A phenylalanine on a helix of the bacterial ribonuclease VapC was the landmark of the target site, lying among other aromatic and aliphatic side chains with lysines around the rim. A 94-residue minibinder faced this surface mainly with its third and fourth helices. All structures and effects on binding described here were computed, not measured.

Target sequence: MENRRILIDTSILIDYYRKKDKEKTLLYKLIQNYKLSISTITEFEYIVGFQNKDLDFGYSFLKFVEILDFDSNCVRVSRRIYNDLKKENKLIELPDIFIAATALSNNLKLATFNIQHFERIKELNLIKSL

Starting binder: MSEAERAERIVKAIQKILNKALKAEKNDEEVKEVVKETLREIKDDLSDISSIESSTGLQIFLSLMQIIEDDNIDPEIVELAESIIEDLQKLVRQ

Modelled complex:
Amino acid sequence: MENRRILIDTSILIDYYRKKDKEKTLLYKLIQNYKLSISTITEFEYIVGFQNKDLDFGYSFLKFVEILDFDSNCVRVSRRIYNDLKKENKLIELPDIFIAATALSNNLKLATFNIQHFERIKELNLIKSL
Amino acid sequence: MSEAERAERIVKAIQKILNKALKAEKNDEEVKEVVKETLREIKDDLSDISSIESSTGLQIFLSLMQIIEDDNIDPEIVELAESIIEDLQKLVRQ
């Protein structure tokens, strides 16, 4: 049986890079149980983080994850999220709305440490720990 | 032995040498030689595999990157690990 898919955001990747003990990171625990995916928003944030000529790890990593396009269905879902949050005066930043829309459009859980923003989106399935 | 069983052996072998390297002093020559020997065996094992599931490939990749990112790393270990990563990328199925 293939592993279930999960969407991760940049906060998961930053935690992995920052921590010395890689085996205690959420990323490391997630790869034991899930096939990882990222949105194109997260792909962009990841790529712009590379300053120097050595992008080998960055591009190699992307070969092992599924990159989910931000298509017109994601746009429609994003508009719904935006309007719901605006009506409740709970707006979050547009990149986070786009990431949430990617998760919802693909019926995926989202693993993130940015709980305060994403928990405002009721239909979104969040993973903050295993 | 199946390809899935071969891939699982590679994951276990890499985890074993990663644990050994993390616990050892960085200039322990005996540990360096064990790591090199294991990486050579992994390289050989990969030559007999036609594809690897993406989550398995990612586990191998991240373990190899931890080995490479050691400050006092042996250049031959880096070369072996990079060669394995190159082969691995060709074998990954999404």
């Amino acid at each position: 049986m293939e592993n279930r898919r999960i969407l991760i955001d940049t906060s998961i990747l930053i935690d992995y890079y920052r921590k010395k003990d890689k085996e205690k990171t959420l990323l490391y625990k997630l790869i034991q149980n899930y096939k990882l995916s990222i949105s194109t928003i997260t792909e962009f944030e990841y790529i712009v983080g590379f300053q120097n000529k050595d992008l080998d790890f960055g591009y190699s990593f992307l070969k092992f994850v599924e990159i989910l396009d931000f298509d017109s269905n994601c746009v429609r879902v994003s508009r719904r999220i935006y309007n719901d949050l605006k009506k409740e005066n709970k707006l979050i930043e547009l990149p986070d709305i786009f990431i949430a829309a990617t998760a919802l459009s693909n019926n995926l859980k989202l693993a993130t440490f940015n709980i305060q923003h994403f928990e405002r989106i009721k239909e979104l399935n969040l993973i903050k720990s295993l | 032995m199946s390809e899935a069983e071969r891939a699982e052996r590679i994951v276990k072998a890499i985890q074993k040498i990663l644990n050994k390297a993390l616990k050892a002093e960085k200039n322990d020559e005996e540990v360096k030689e064990v790591v090199k020997e294991t990486l050579r065996e992994i390289k050989d094992d990969l030559s007999d595999i036609s594809s690897i599931e993406s989550s398995t490939g990612l586990q191998i990749f991240l373990s190899l990157m931890q080995i490479i990112e050691d400050d006092n790393i042996d250049p031959e270990i880096v070369e072996l690990a990079e060669s394995i990563i190159e082969d691995l990328q060709k074998l990954v199925r999404q």

Each trial altered the best binder so far, called the incumbent. Trial 1 made the replacement Gln59→Arg in helix 3, where the glutamine lay against target Ile31. Put simply, it was predicted to make the binder stick more tightly. Arginine kept the same contact, so the contacts did not explain the gain. The variant became the incumbent.

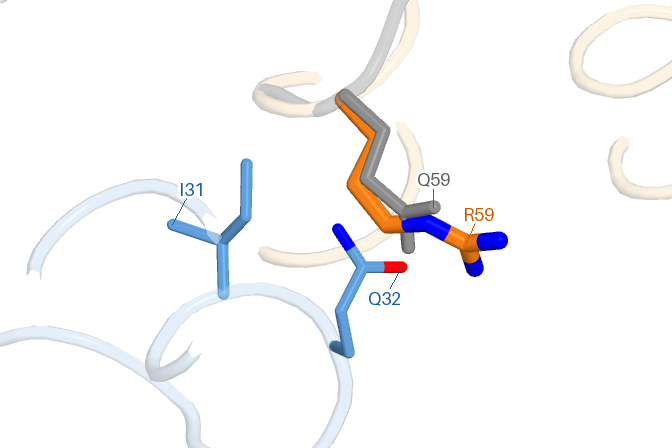
Gln59→Arg near target Ile31 and Gln32, with the old side chain gray, the new one orange and target residues blue. These views use one predicted model apiece and draw its polar contacts as dashes; the description keeps to bonds found in a majority of the models.

Trial 2, Leu88→Ile + Val92→Ala, changed a helix 4 residue and a loop residue that both touched the landmark, target Phe64. In summary, the prediction was a setback. Both new side chains still reached Phe64, but a differently branched isoleucine and a smaller alanine may have covered its ring less well. The pair was dropped.

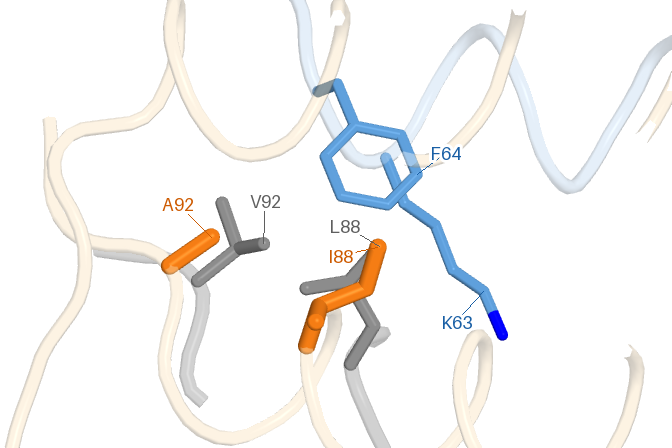
Leu88→Ile + Val92→Ala beside target Lys63 and Phe64.

Trial 3 put Leu62→Phe in helix 3, where the leucine touched target Tyr16. The mutant was expected to bind less avidly than the incumbent and was not kept. The ring met target Tyr16, Leu27, Ile31 and Phe61, and binder Arg59 reached target Gln32. More contacts did not mean a better fit, perhaps because the rigid ring was too bulky here.

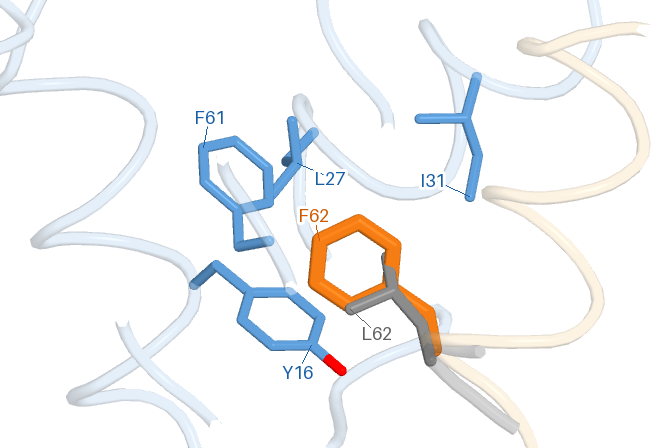
Leu62→Phe among target Tyr16, Leu27, Ile31 and Phe61.

Trial 4, Phe61→His, altered the helix 3 ring that rested on target Phe57, Ser60, Phe61 and Phe64. The predicted binding outlook was negative. Histidine retained only Ser60 and Phe64, although binder Glu82 picked up target Phe57. A smaller, more polar ring probably suited this aromatic cluster poorly, and the phenylalanine stayed.

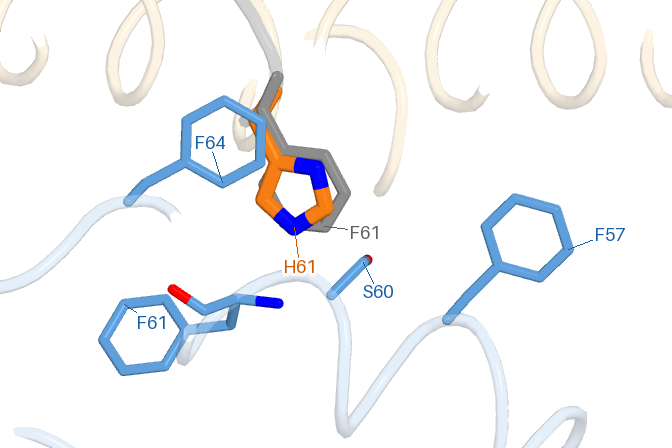
Binder Phe61→His with target Phe57, Ser60, Phe61 and Phe64.

Trial 5, Phe61→Trp + Met65→Gln, changed the same ring and a methionine one turn along that touched target Phe57. Modelled binding was worse than the incumbent's, and neither replacement was kept. Both positions held their partners, leaving the cause unclear, though tryptophan's bulk or glutamine's polarity could have contributed.

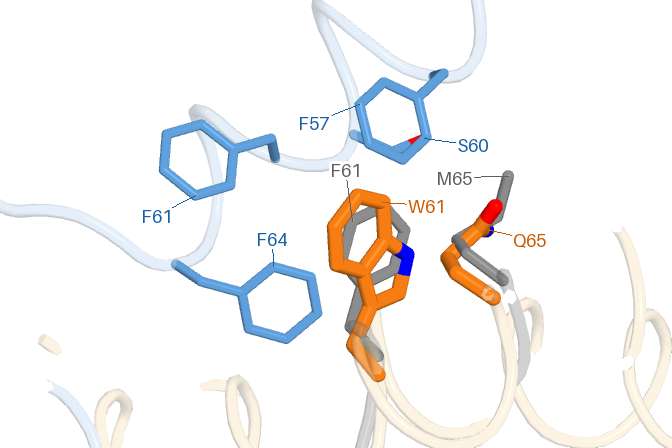
Phe61→Trp + Met65→Gln against target Phe57, Ser60, Phe61 and Phe64.

Trial 6 made Gln66→Met in helix 3, where the glutamine leaned on target Lys22. In plain terms, the binder was predicted to stick about as before, so the incumbent stood. Methionine added target Glu23 and Tyr28, while binder Gln94 lost its hydrogen bond to the backbone of target Lys63. Gains and losses may have cancelled.

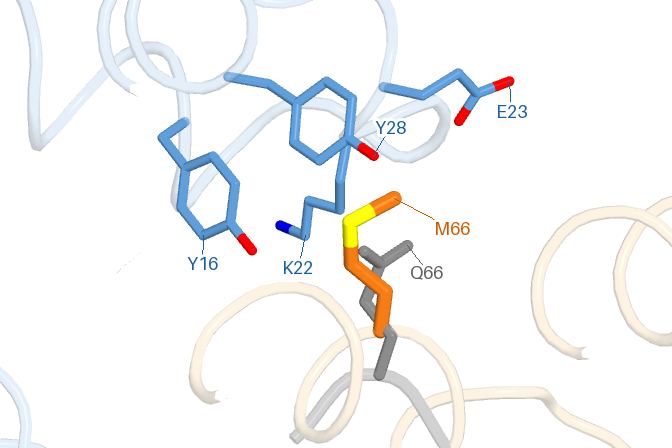
Gln66→Met near target Tyr16, Lys22, Glu23 and Tyr28.

Trial 7, Gln66→Lys + Leu88→Phe, replaced residues touching target Lys22 and Phe64, respectively. The computed result amounted to a large setback, and the pair was discarded. The new lysine formed a salt bridge with target Glu23, but the phenylalanine found no lasting contact. Lost hydrophobic cover on Phe64 was a plausible cause, though neither replacement was tested alone.

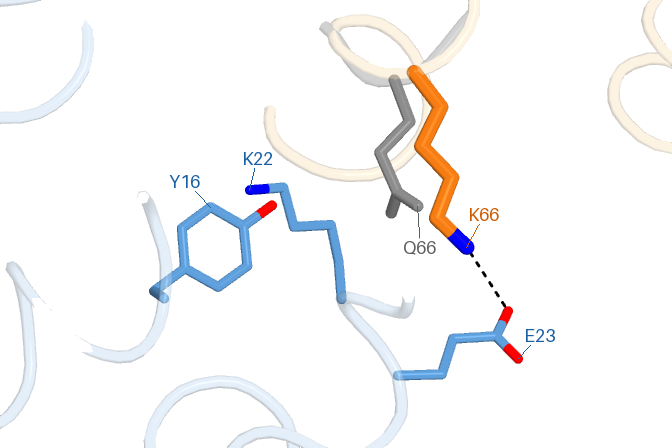
Gln66→Lys with target Tyr16, Lys22 and Glu23.

Trial 8 combined Gln66→Leu + Gln89→Lys. The first glutamine touched target Lys22; the second, in helix 4, hydrogen-bonded to target Ser60 and lay against Lys63 and Phe64. This mutant was expected to bind more avidly than the incumbent. Leucine spanned target Lys22, Glu23 and Tyr28, while lysine kept its predecessor's contacts and also packed against Ser60. Elsewhere, binder Glu53 gained a salt bridge to target Lys35. Fuller packing at either position may have helped, and both replacements were carried forward.

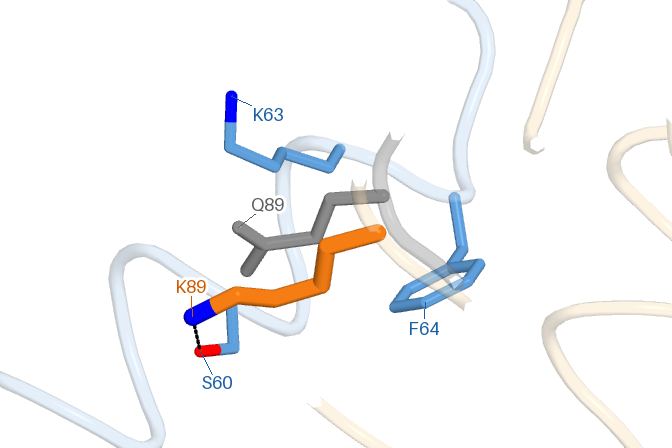
Gln89→Lys beside target Ser60, Lys63 and Phe64.

Trial 9, Lys89→Tyr + Gln94→Ala, changed that new lysine and the binder's terminal residue, which hydrogen-bonded to target Lys35 and the backbone of Lys63 and Val65. The outlook for binding was computed to be strongly negative. Tyrosine preserved the lysine's contacts, but alanine had no stable partner, suggesting that the tail had lost a useful tether. Tyrosine could also have contributed, and both were dropped.

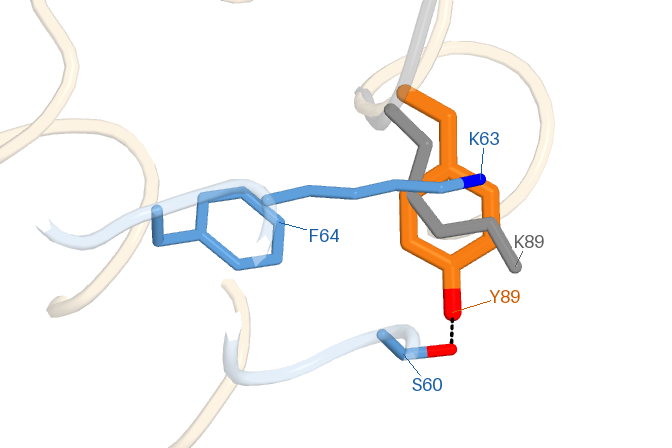
Lys89→Tyr beside target Ser60, Lys63 and Phe64.

Trial 10, Glu53→Met, replaced the loop glutamate that paired with target Lys35. Predicted binding was far worse than the incumbent's. The variant could not be placed reliably on the target, so its contacts were unknown. This position probably favored a charged or polar group, and the glutamate stayed.

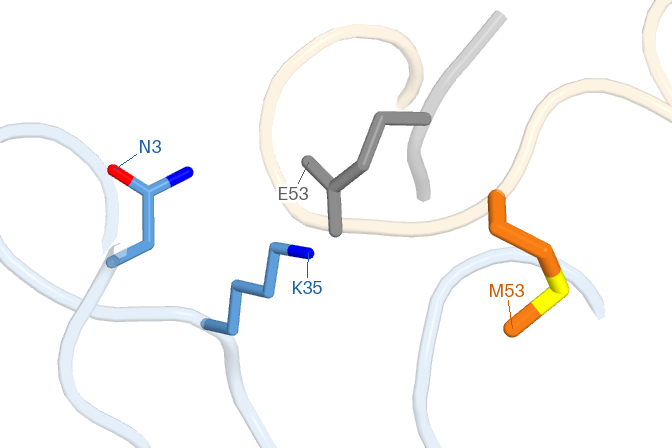
Glu53→Met near target Asn3 and Lys35.

Trial 11, Ser63→Gln + Leu88→Lys, changed a helix 3 serine hydrogen-bonded to target Tyr28 and the leucine on target Phe64. Simply put, the pair was predicted to make the binder stick much less tightly, and it was set aside. Glutamine only grazed Tyr28. The new lysine still met Phe64, but neighboring binder Lys89 lost its packing against target Ser60, Lys63 and Phe64. The missing hydrogen bond, a charge beside the aromatic patch, or both may have been responsible.

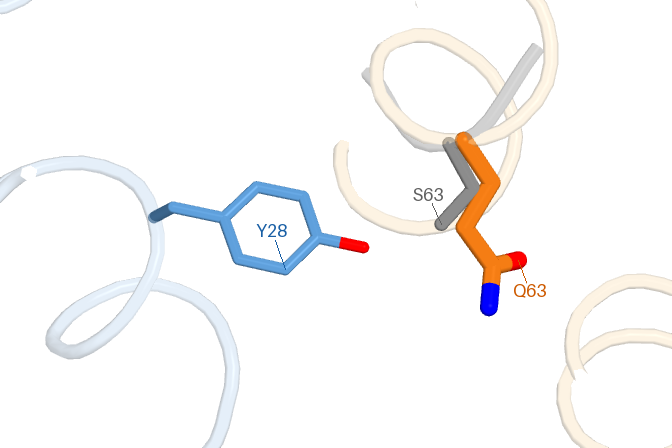
Ser63→Gln next to target Tyr28.

Trial 12 was Leu58→Phe + Lys89→Tyr. The helix 3 leucine nestled among target Ile31, Leu36, Phe61 and Phe64, and the lysine lay across target Ser60, Lys63 and Phe64. The prediction, in short, was a large setback. Phenylalanine added target Val65 and tyrosine kept the lysine's partners, but the binder lost hydrogen bonds to target Asn3 and Tyr28. Larger rings may have wedged the surfaces apart, and neither was retained.

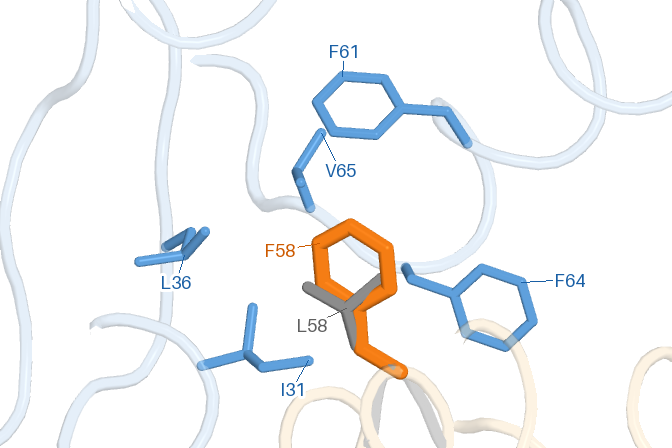
Leu58→Phe among target Ile31, Leu36, Phe61, Phe64 and Val65.

Trial 13 introduced Ser55→Glu + Leu62→Lys in helix 3. The serine hydrogen-bonded to target Asn3 and touched Lys35, while the leucine now contacted target Leu27, Tyr28, Ile31 and Phe57. The mutant was expected to bind far less avidly than the incumbent and was dropped. Glutamate merely brushed the target; lysine hydrogen-bonded to Tyr28 but gave up Leu27 and Phe57. Binder Glu53 also lost its salt bridge. Charge in a hydrophobic patch was one likely cost, though its share could not be separated.

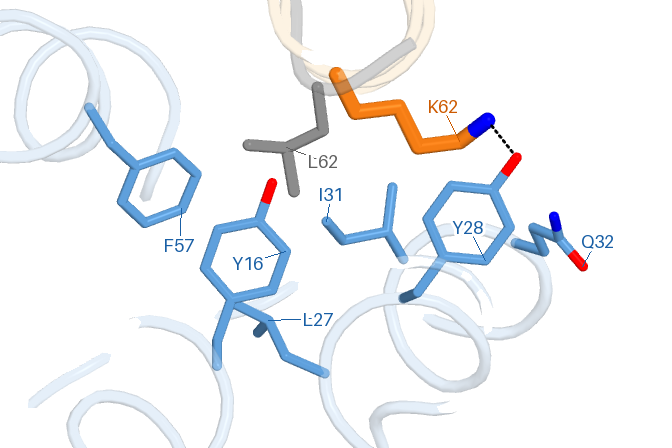
Leu62→Lys with target Tyr16, Leu27, Tyr28, Ile31, Gln32 and Phe57.

Trial 14 made the single replacement Lys89→Phe, at the helix 4 residue hydrogen-bonded to target Ser60. The modelled binding outlook was negative, so the lysine stayed. The ring lay against target Ser60, Lys63 and Phe64 but could not form that bond, and binder Glu53 lost its salt bridge. A flexible chain with a polar tip seemed to suit the position better.

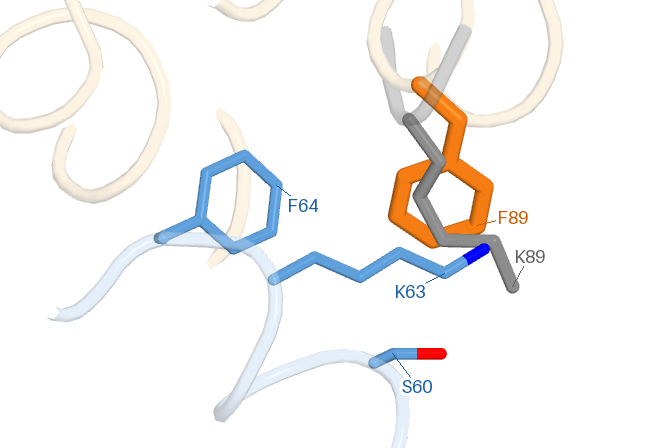
Lys89→Phe beside target Ser60, Lys63 and Phe64.

Trial 15, Phe61→Val + Gln94→Glu, altered the binder's ring in the aromatic cluster and its terminal link to the target backbone. Computed binding was far worse than that of the incumbent, which remained in place. Valine reached only target Phe64, and glutamate scarcely met target Lys35 and Lys63. Valine was probably too short, while a carboxylate cannot donate hydrogen bonds as glutamine's amide can. Either could have mattered.

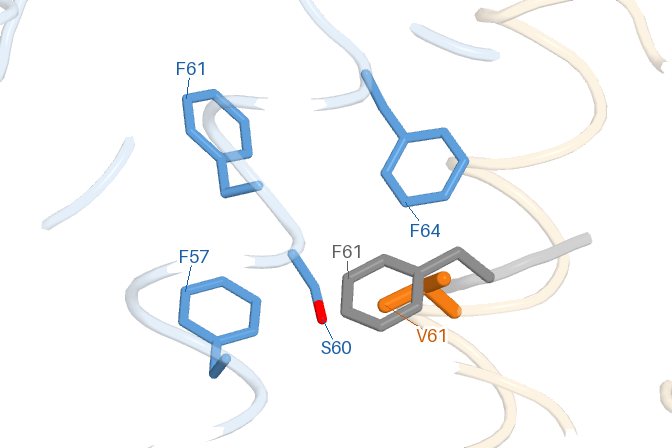
Binder Phe61→Val with target Phe57, Ser60, Phe61 and Phe64.

Trial 16, Ser55→Thr + Gln94→Met, changed the serine by target Asn3 and Lys35 along with the same terminal glutamine. In plain terms, the binder was predicted to stick less tightly, and the pair was not kept. Threonine made only glancing contacts, and methionine lay along target Phe64, Val65 and Glu66 without hydrogen bonds. Packing may have been a poor substitute for those bonds, or threonine's branch may have fitted badly.

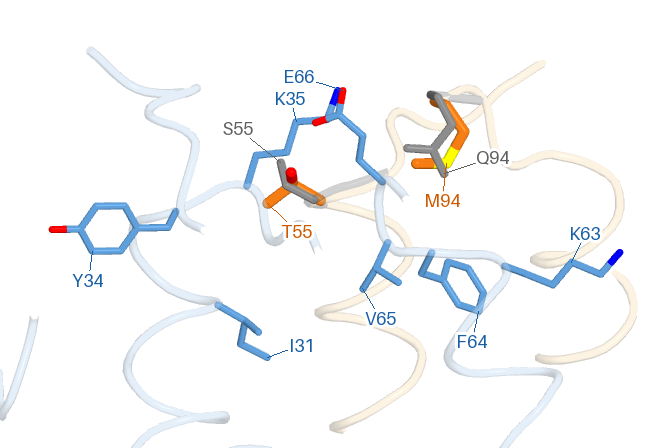
Ser55→Thr + Gln94→Met near target Ile31, Tyr34, Lys35 and Lys63 through Glu66.

Trial 17 placed Gly57→Leu + Leu62→Tyr in helix 3, where the glycine just skimmed target Phe64 and the leucine sat among target Leu27, Tyr28, Ile31 and Phe57. In summary, a large setback was predicted, and the incumbent stood. No dependable bound arrangement emerged, so contacts offered no explanation. Crowding would be consistent with the earlier phenylalanine at binder position 62.

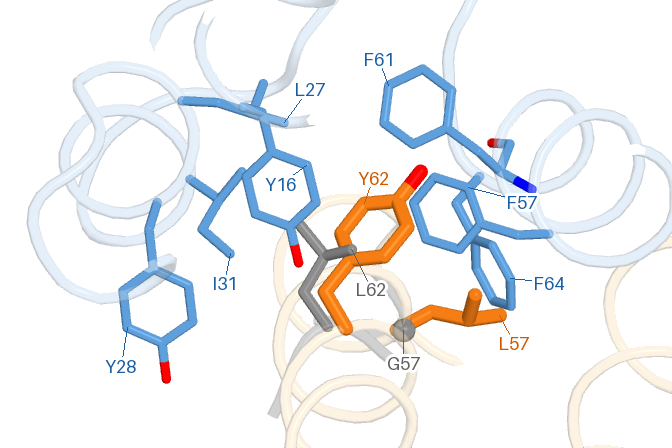
Gly57→Leu + Leu62→Tyr overlaid on the incumbent's pose, with target Tyr16, Leu27, Tyr28, Ile31, Phe57, Phe61 and Phe64.

Trial 18, Ser55→Ala + Met65→Glu, replaced the serine bonded to target Asn3 and the methionine on target Phe57. The mutant was expected to bind more avidly than the incumbent. Alanine fitted against target Asn3 and Lys35, and glutamate still touched Phe57. Binder Arg59 gained a hydrogen bond to the backbone of target Ile31, and binder Leu22 reached target Glu23, although the Glu53 salt bridge disappeared. The helix may have settled more favorably, but neither replacement could be credited alone. Both were carried forward.

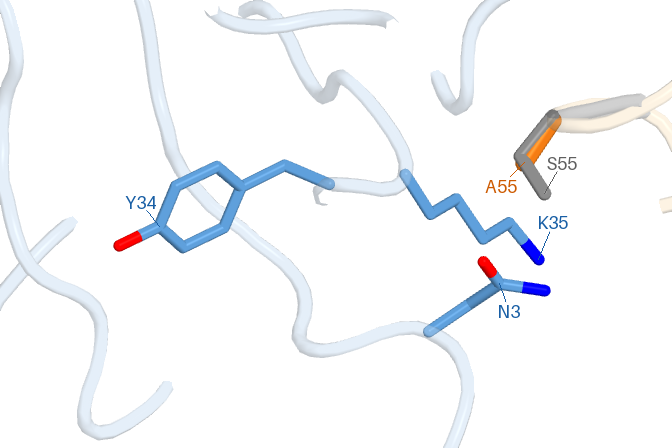
Ser55→Ala near target Asn3, Tyr34 and Lys35.

Trial 19 made Asp71→Pro in a binder loop, at a residue with no persistent target contact. The predicted binding outlook was neutral. Proline likewise stayed clear of the target, which probably explained the lack of effect, and the incumbent was retained.

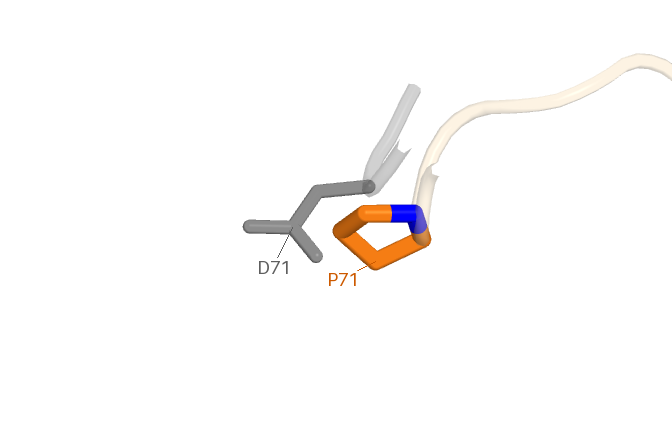
Asp71→Pro, with no target residue close enough to be drawn.

The best design overall came from trial 18 and carried Ser55→Ala + Gln59→Arg + Met65→Glu + Gln66→Leu + Gln89→Lys. It was predicted to bind far better than the starting design, with a confidently modelled interface.

Final binder: MSEAERAERIVKAIQKILNKALKAEKNDEEVKEVVKETLREIKDDLSDISSIESATGLRIFLSLELIIEDDNIDPEIVELAESIIEDLKKLVRQ

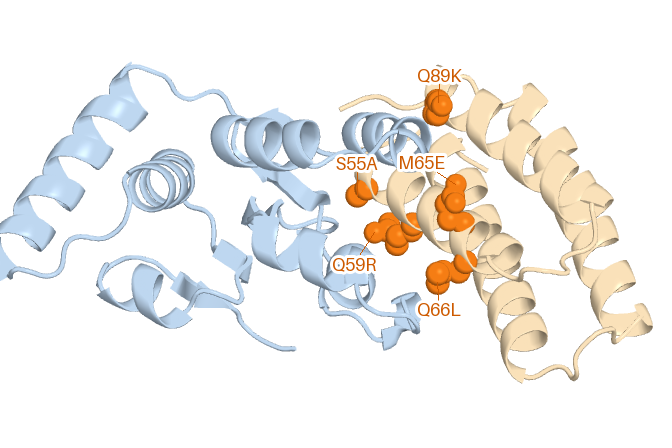
The final complex, with the target pale blue, the binder pale orange and side chains that differ from the start as orange spheres.

The predictions favored a binder that covered the target's hydrophobic patch, around Ile31, Phe57, Phe61 and Phe64, with closely sized side chains. On the binder, that meant leucines at 58, 62 and 88, phenylalanine at 61 and valine at 92. Around this core they favored Arg59 by target Ile31 and Gln32, Ser63 bonded to target Tyr28, Lys89 bonded to target Ser60, Glu53 near target Asn3 and Lys35, and Gln94 tied to the target backbone. A small Ala55, an acidic Glu65 and an aliphatic Leu66 completed the binder's rim, though the evidence for these, as for many positions, came from paired replacements.

The predictions disfavored variants with aromatic rings at binder positions 58, 62, 88 or 89, lysine at 62 or 88, a substitute for binder Phe61, or the loss of the native polar groups at 53, 63 and 94. Against this target, they rewarded a snug core with a hydrogen-bonded rim more reliably than added bulk or extra contacts.